Biochemist: The target is an NlpC/P60 domain-containing protein from Bacteroidota.

Target sequence: MGIEYSAPLQFKYAILLDMPVETINDGKLLELIESWYGTKYKYGGETRQGVDCSGFSKAFMSSYYNITLTRNSADQYKQCSTKVKKKKLKQGDLVFFKTRGSKGGITHVGVYLCNNKFVHAATSSGVMISDLDEDYYKTRFYGAGRVK

Starting minibinder: QSRREREERARRFRSNLPRLFRVHERYGLRLALAYIREYVKVYGGVSERELRRLRRELRARGLAEYEENFYRAVQ

Backbone model:
């Protein structure tokens, strides 16, 4: 789809995704992300009133890809039929993190978009786009997978 | 702000400048100003180092007459 959205929305996501403005052409994707953006983090939450990391990935994957994920992040990793290396990530791949120390298992999940950017419900900021190369996420990266 | 954070901000601004000027080339001044306003909304501002780079790039591209427009857009 090569439709033009209002300039502010295209510019926001071009900036957040590190993309040229003219390459922003998936209106369904942008409208979905925008509808969630800034939703507060809420443990156990699954709605725009409050959502946790795996609740958000579950909602996103159902809405955009018609894929039903399991509820918690560790099981979502097990649900991935393909484990994906960071350099092979594609839009819709799940990215997983260990946020409770070096020996902890998976405690966080997001949905990969492009250019090392992923969308997720962050505990402090709610739903947002973050970068896999930021020190916090880089050092906590557990792995990635593709549900198919 | 730590040195690492300042360097990351500067790098991000540098990578976005070509995109700003591409918006100007394709869509004109008004939309270029809207683009950099969105940048400010996303990242909370533009540092003096980044403003100096913006000024240098505007002059290099023959856009010095628009410096004030861009300065106002980032406030």
């Amino acid at each position: 789809m090569g439709i033009e959205y209002s300039a502010p929305l295209q510019f926001k996501y071009a900036i957040l995704l590190d993309m040229p403005v003219e390459t922003i052409n998936d209106g369904k994707l942008l409208e979905l992300i925008e509808s969630w953006y800034g939703t507060k983090y809420k443990y156990g939450g699954e709605t725009r009133q409050g959502v946790d990391c795996s609740g958000f990935s579950k909602a996103f994957m159902s809405s955009y890809y018609n894929i039903t994920l399991t509820r918690n992040s560790a099981d979502q990793y097990k649900q991935c039929s393909t484990k994906v290396k960071k350099k092979k990530l594609k839009q819709g791949d799940l990215v997983f993190f260990k946020t409770r120390g070096s020996k902890g298992g998976i405690t966080h999940v997001g949905v990969y978009l492009c250019n090392n950017k992923f969308v997720h419900a962050a505990t402090s900021s709610g739903v947002m786009i973050s970068d896999l190369d930021e020190d916090y996420y880089k050092t906590r990266f557990y792995g990635a997978g593709r549900v198919k | 702000q730590s040195r690492r954070e300042r360097e990351e901000r500067a790098r991000r601004f540098r990578s976005n400048l070509p995109r700003l000027f591409r918006v100007h080339e394709r869509y004109g001044l008004r939309l270029a100003l809207a683009y950099i306003r969105e940048y400010v909304k996303v990242y909370g501002g533009v540092s003096e180092r980044e403003l100096r780079r913006l000024r240098r790039e505007l002059r290099a591209r023959g856009l010095a007459e628009y410096e004030e427009n861009f300065y106002r857009a980032v406030q």

Structural biologist: The structures and binding outcomes here are all computer predictions, not measurements.

Biochemist: Is it true that Arg19Ala, in the binder's first helix, would leave binding unaffected?

Structural biologist: Yes, predicted binding is essentially unchanged, so the starting sequence remains the working design. Arg19 forms a salt bridge and backbone hydrogen bond with target Asp18 and lies against target Met19 and Pro20. Alanine gives all that up, so the contacts don't explain the tolerance.

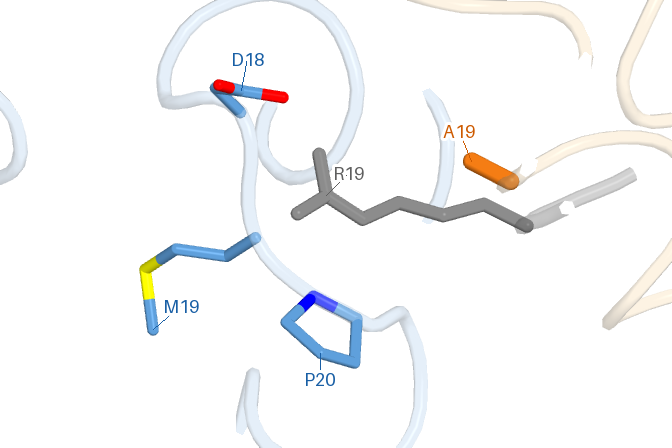
Arg19Ala beside target Asp18, Met19 and Pro20, with the old side chain gray, the new one orange and target residues blue. Here and below, any dashes link polar atoms that lie close in one sampled model; the text follows the consensus of the predictions, so the two can differ.

Biochemist: Give me a call on Glu8His, Arg26Tyr and Tyr35Ile together: keep, cut or indifferent?

Structural biologist: Cut; predicted binding worsens sharply, with no reliable pose. Beforehand, Glu8 has no steady contact, Arg26 pairs with target Glu22, and Tyr35, in helix 2, covers target Phe11, Ile15 and Val21. Isoleucine may be too short for that hydrophobic patch, but its effect isn't isolated.

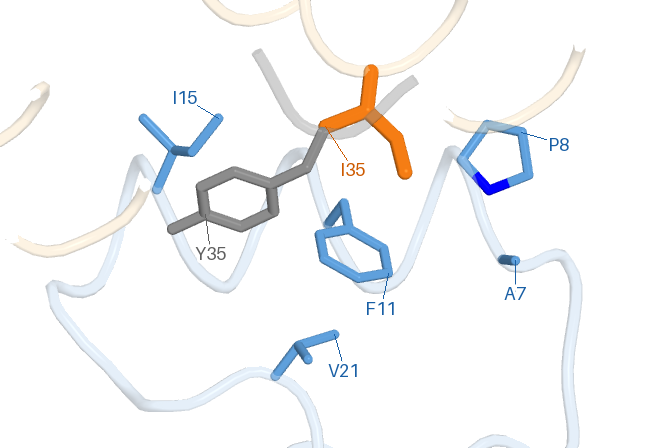
Tyr35Ile with target Phe11, Ile15 and Val21.

Biochemist: Which binds more tightly, the working design or a mutant with Arg4Tyr, Ala34Met and Tyr35Leu?

Structural biologist: The working design, by a wide predicted margin. The mutant cannot be placed confidently. It removes the charge pairing Arg4 with target Asp135 and reshapes two side chains against target Phe11; any of these could hurt.

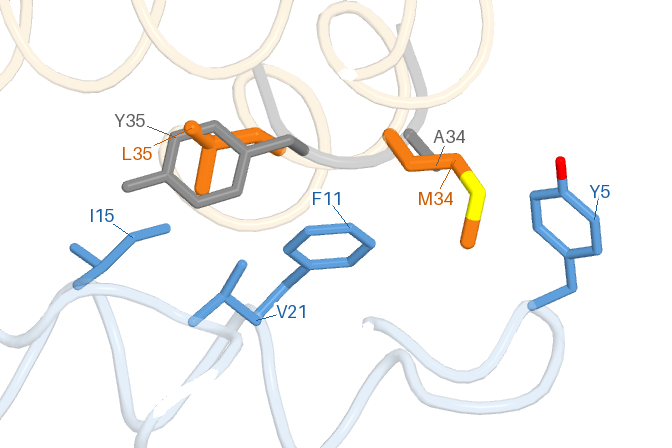
Tyr35Leu and Ala34Met with target Tyr5, Phe11, Ile15 and Val21.

Biochemist: What is the impact of Ala34Val alone on binding strength?

Structural biologist: Predicted strength increases greatly, and this becomes the working design. Alanine touches only target Phe11, while valine also reaches target Pro8. Its extra methyl groups probably fill a hydrophobic gap, outweighing the loss of binder Arg26's salt bridge to target Glu22.

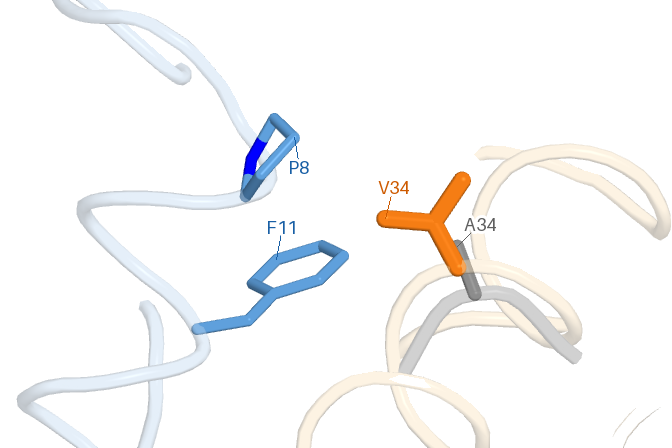
Ala34Val with target Pro8 and Phe11.

Biochemist: Do Asn16Asp, Glu38Asp and Val42Ala favour binding or disfavour it?

Structural biologist: They strongly disfavour it in the prediction, leaving no dependable pose. In the working design, Asn16 grazes target Ile15, Glu38 rests on target Pro8 and Phe11, and Val42 meets target Ile15 and Leu16. Shortening two packing side chains and adding charge nearby plausibly suits this oily surface poorly.

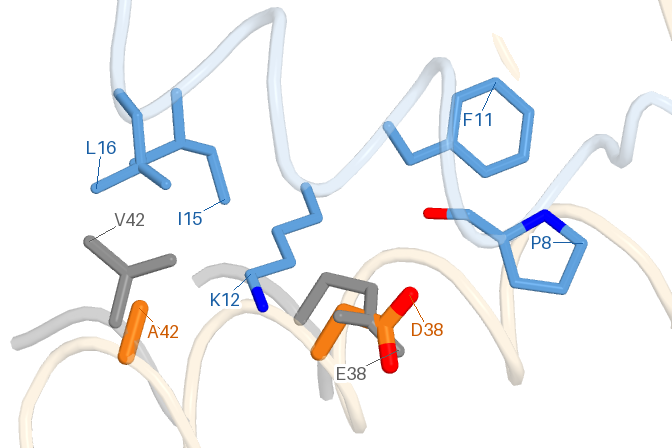
Glu38Asp and Val42Ala with target Pro8, Phe11, Ile15 and Leu16.

Biochemist: In the model, do Tyr27Lys, Leu31Met and Glu38Arg tighten or loosen the complex?

Structural biologist: They loosen the modelled complex greatly, and its geometry becomes uncertain. Before mutation, Tyr27 touches target Ile3, while Leu31 and Glu38 both meet target Phe11. New positive charges may be unwelcome at these nonpolar contacts.

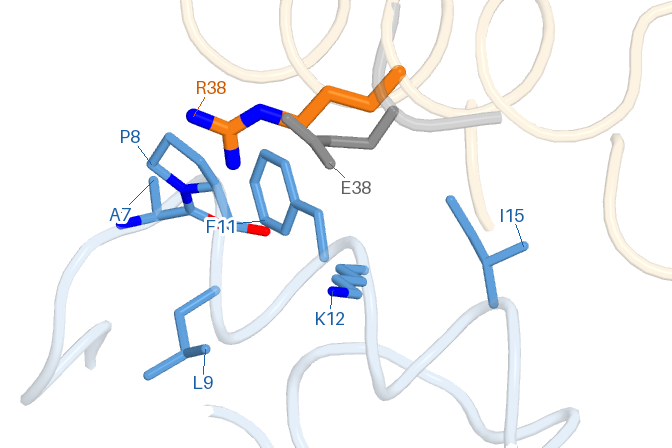
Glu38Arg, laid onto the earlier pose, with target Pro8, Phe11 and Lys12.

Biochemist: Would Tyr27Ala by itself leave binding unaffected?

Structural biologist: No, predicted binding drops steeply. Alanine removes the helix 1 ring that lies against target Ile3, and no trustworthy pose remains. The ring may matter for that contact or for supporting the binder's fold.

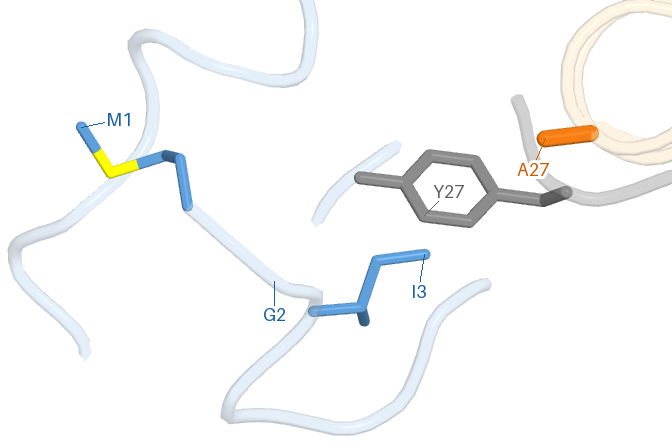
Tyr27Ala, laid onto the earlier pose, with target Met1, Gly2 and Ile3.

Biochemist: Keep, cut or indifferent on Arg19Met, Val23Tyr and Glu38Met?

Structural biologist: Cut; computed binding is far worse. Val23 sits against target Phe11 and Val21, where tyrosine might be too bulky. But the salt bridge to target Asp18 also goes and Glu38 is replaced, so without a reliable pose the cause stays open.

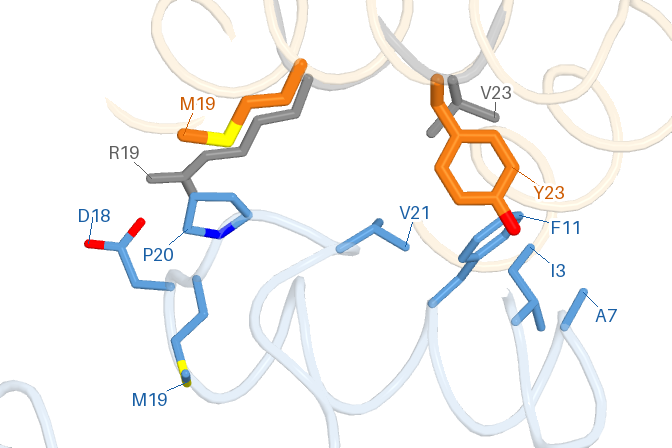
Arg19Met and Val23Tyr, laid onto the earlier pose, with target Phe11, Asp18 and Val21.

Biochemist: Compare the mutant carrying Leu20Ala, Val42Ile and Glu67Met with the working design: which binds more tightly?

Structural biologist: The mutant is predicted to, and all three mutations carry forward. In helix 2, Ile42 keeps valine's contacts with target Ile15 and Leu16 and adds target Lys12. Binder positions 20 and 67 have no steady contact before or after. Isoleucine's longer reach is a plausible explanation, though it isn't tested alone.

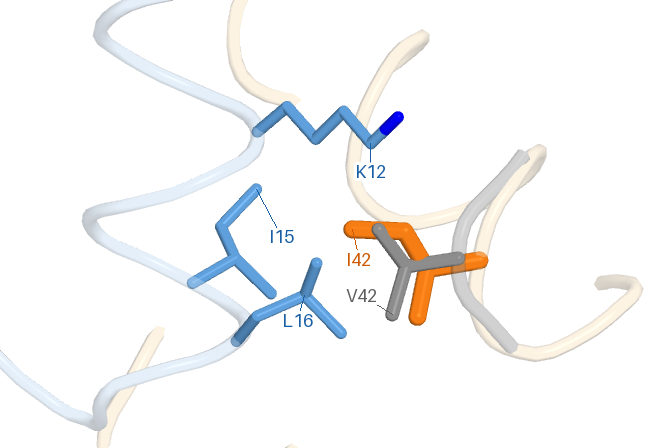
Val42Ile with target Lys12, Ile15 and Leu16.

Biochemist: Identify the impact of Arg9Gln, Ser15Thr and Pro18Glu.

Structural biologist: Predicted binding strength increases, and these helix 1 mutations join the working design. Thr15, like serine, only brushes target Asp18, and the other two positions make no lasting contact either way. The contacts don't explain the gain, though replacing proline might steady the helix.

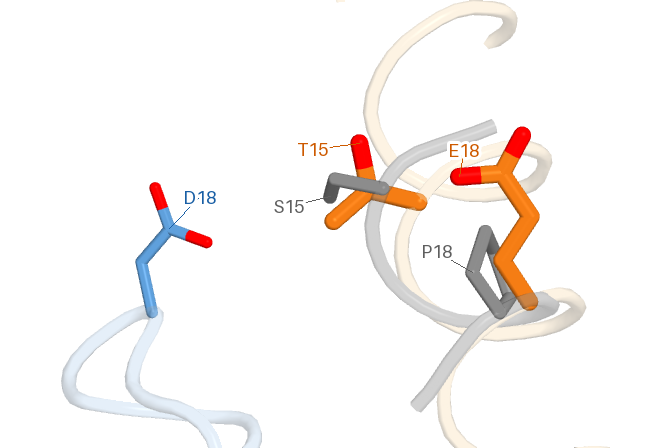
Ser15Thr and Pro18Glu with target Asp18.

Biochemist: Do Arg19Trp, Val34Glu and Leu63Phe favour binding or disfavour it?

Structural biologist: They heavily disfavour it in the model. Trp19 lies against target Asp18, Met19 and Pro20 but cannot form the salt bridge. Glu34 loses target Pro8 and puts a charge against target Phe11. Either could be costly. Binder loop position 63 has no steady contact with either side chain.

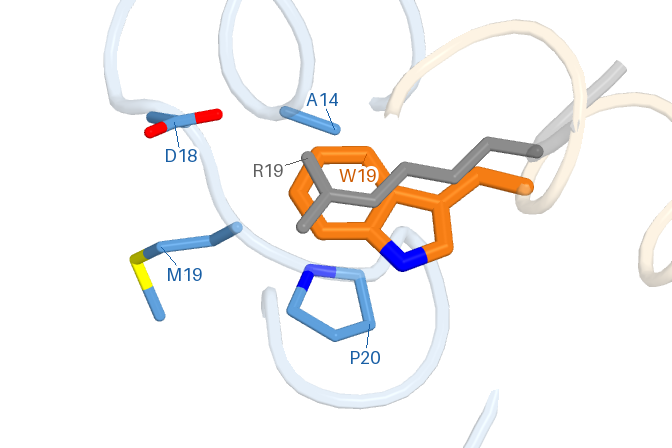
Arg19Trp with target Ala14, Asp18, Met19 and Pro20.

Biochemist: Does Arg19Asn alone tighten or loosen the complex?

Structural biologist: It loosens the modelled complex greatly. Asparagine loses the salt bridge to target Asp18 and the contact with target Pro20, and only skims target Met19. Yet alanine is tolerated in the starting sequence, so lost contacts can't be the whole explanation. Perhaps this design relies more on arginine, or asparagine suits the helix less well.

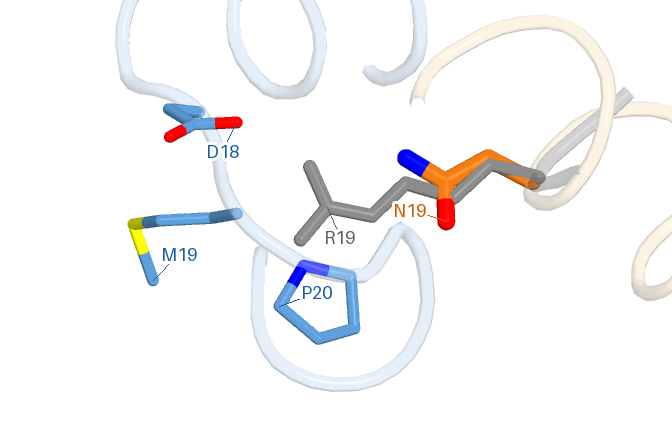
Arg19Asn with target Asp18, Met19 and Pro20.

Biochemist: Is it true that Arg19Lys, Tyr35Trp and Glu38Asp would leave binding unaffected?

Structural biologist: No, expected binding falls sharply, with no credible pose. Each mutation preserves charge or aromatic character, which suggests that length and shape matter somewhere among the original contacts around target Asp18, Phe11 and Pro8.

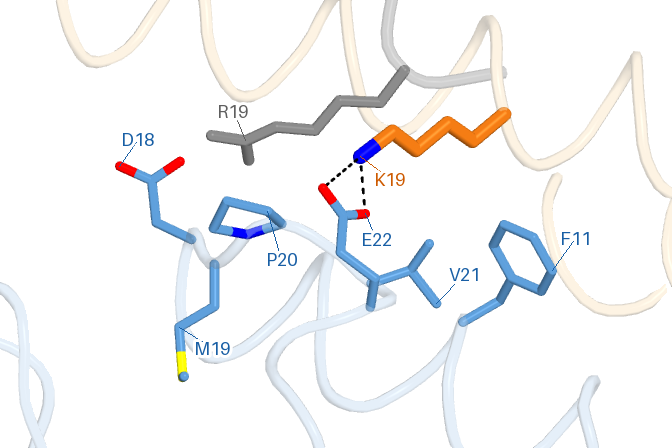
Arg19Lys with target Asp18, Met19, Pro20 and Glu22.

Biochemist: Your call on Arg19Met, Tyr35Val and Tyr43Ile?

Structural biologist: Cut; predicted binding is much weaker, and the pose is unresolved. Both helix 2 tyrosines contact target Ile15, and smaller branched residues may leave it poorly covered. Methionine also cannot pair with target Asp18.

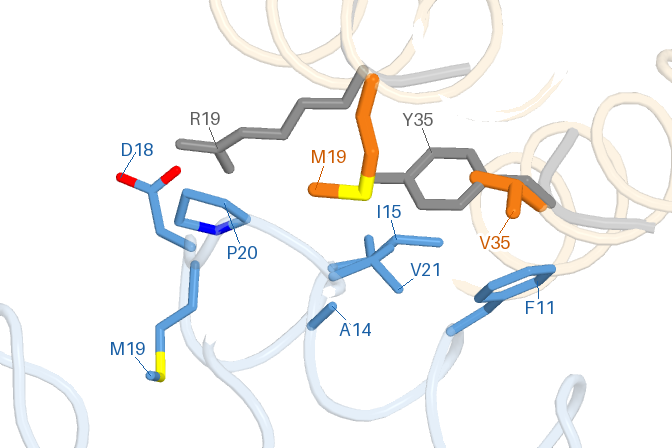
Arg19Met and Tyr35Val, laid onto the earlier pose, with target Phe11, Ile15 and Asp18.

Biochemist: Which binds more tightly, the Arg4Lys, Arg19His and Glu38Asp mutant or the working design?

Structural biologist: The working design, by far, in the prediction. The mutant has no convincing pose. It replaces the arginines pairing with target Asp135 and Asp18 and shortens the side chain on target Pro8 and Phe11; their effects can't be separated.

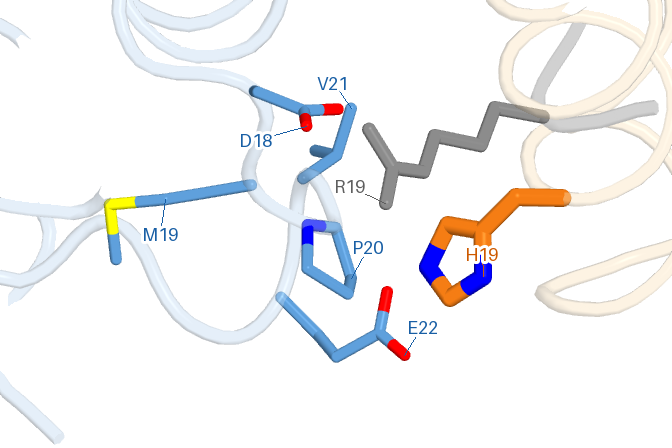
Arg19His, laid onto the earlier pose, with target Asp18, Met19 and Pro20.

Biochemist: What do Arg26Lys, Leu31Tyr and Tyr35Ile do to binding strength?

Structural biologist: Predicted strength decreases greatly. Lys26 forms a salt bridge with target Glu22, which arginine only grazes, and Tyr31 adds target Ile3 and Tyr5 to its Phe11 contact. However, position 35 loses target Val21, binder Val23 loses target Phe11, and binder Arg19 shifts its packing from target Met19 and Pro20 to Ala14 and Asp18, while hydrogen-bonding to Met19's backbone. The new contacts apparently don't compensate for the disturbed central packing.

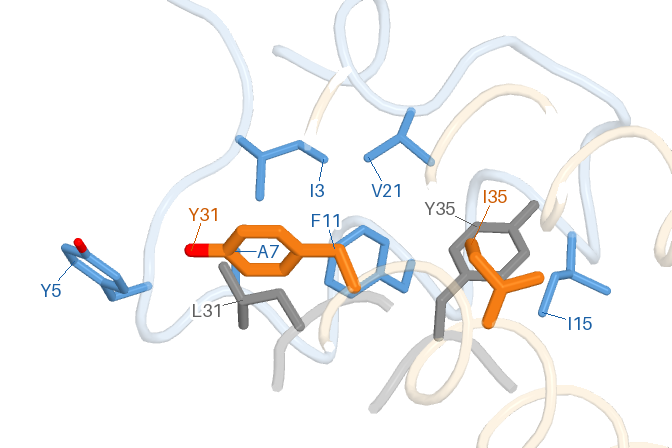
Tyr35Ile and Leu31Tyr with target Ile3, Tyr5, Phe11, Ile15 and Val21.

Biochemist: Which design comes out best overall?

Structural biologist: The one carrying Arg9Gln, Ser15Thr, Pro18Glu, Leu20Ala, Ala34Val, Val42Ile and Glu67Met. It is predicted to bind far better than the start, with a confidently modelled interface.

Its sequence: QSRREREEQARRFRTNLERAFRVHERYGLRLALVYIREYVKIYGGVSERELRRLRRELRARGLAEYMENFYRAVQ

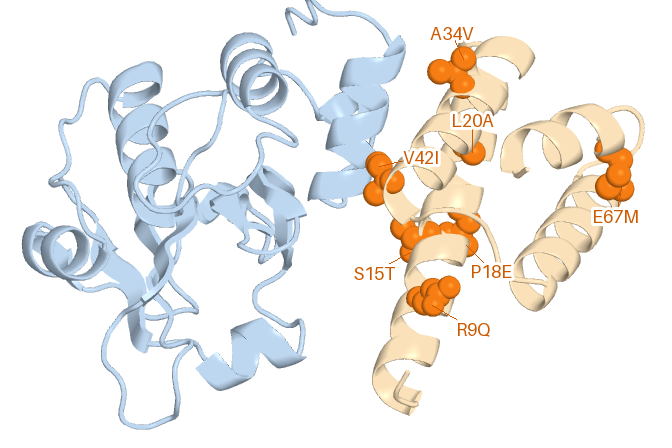
The whole final complex, with the target pale blue, the binder pale orange and side chains that differ from the start as orange spheres.

Biochemist: So what does this target want from a binder?

Structural biologist: The predictions favour close packing over target Pro8, Phe11, Ile15, Leu16 and Val21. The binder supplies it through Val23 and the helix 2 face of Leu31, Val34, Tyr35, Glu38, Tyr39, Ile42 and Tyr43. A compact hydrophobic valine at 34 is the clearest gain. Support for isoleucine at 42, tyrosine at 35 and glutamate at 38 comes only from combined mutations.

At the edges, binder Arg4 and Arg19 pair with target Asp135 and Asp18. Single mutations argue against asparagine at 19 and alanine at 27, although Tyr27 isn't among the final design's main contacts. The predictions also discourage combinations that shrink, enlarge or add charge to the side chains around target Phe11 once Val34 is in place, even when they create new contacts elsewhere.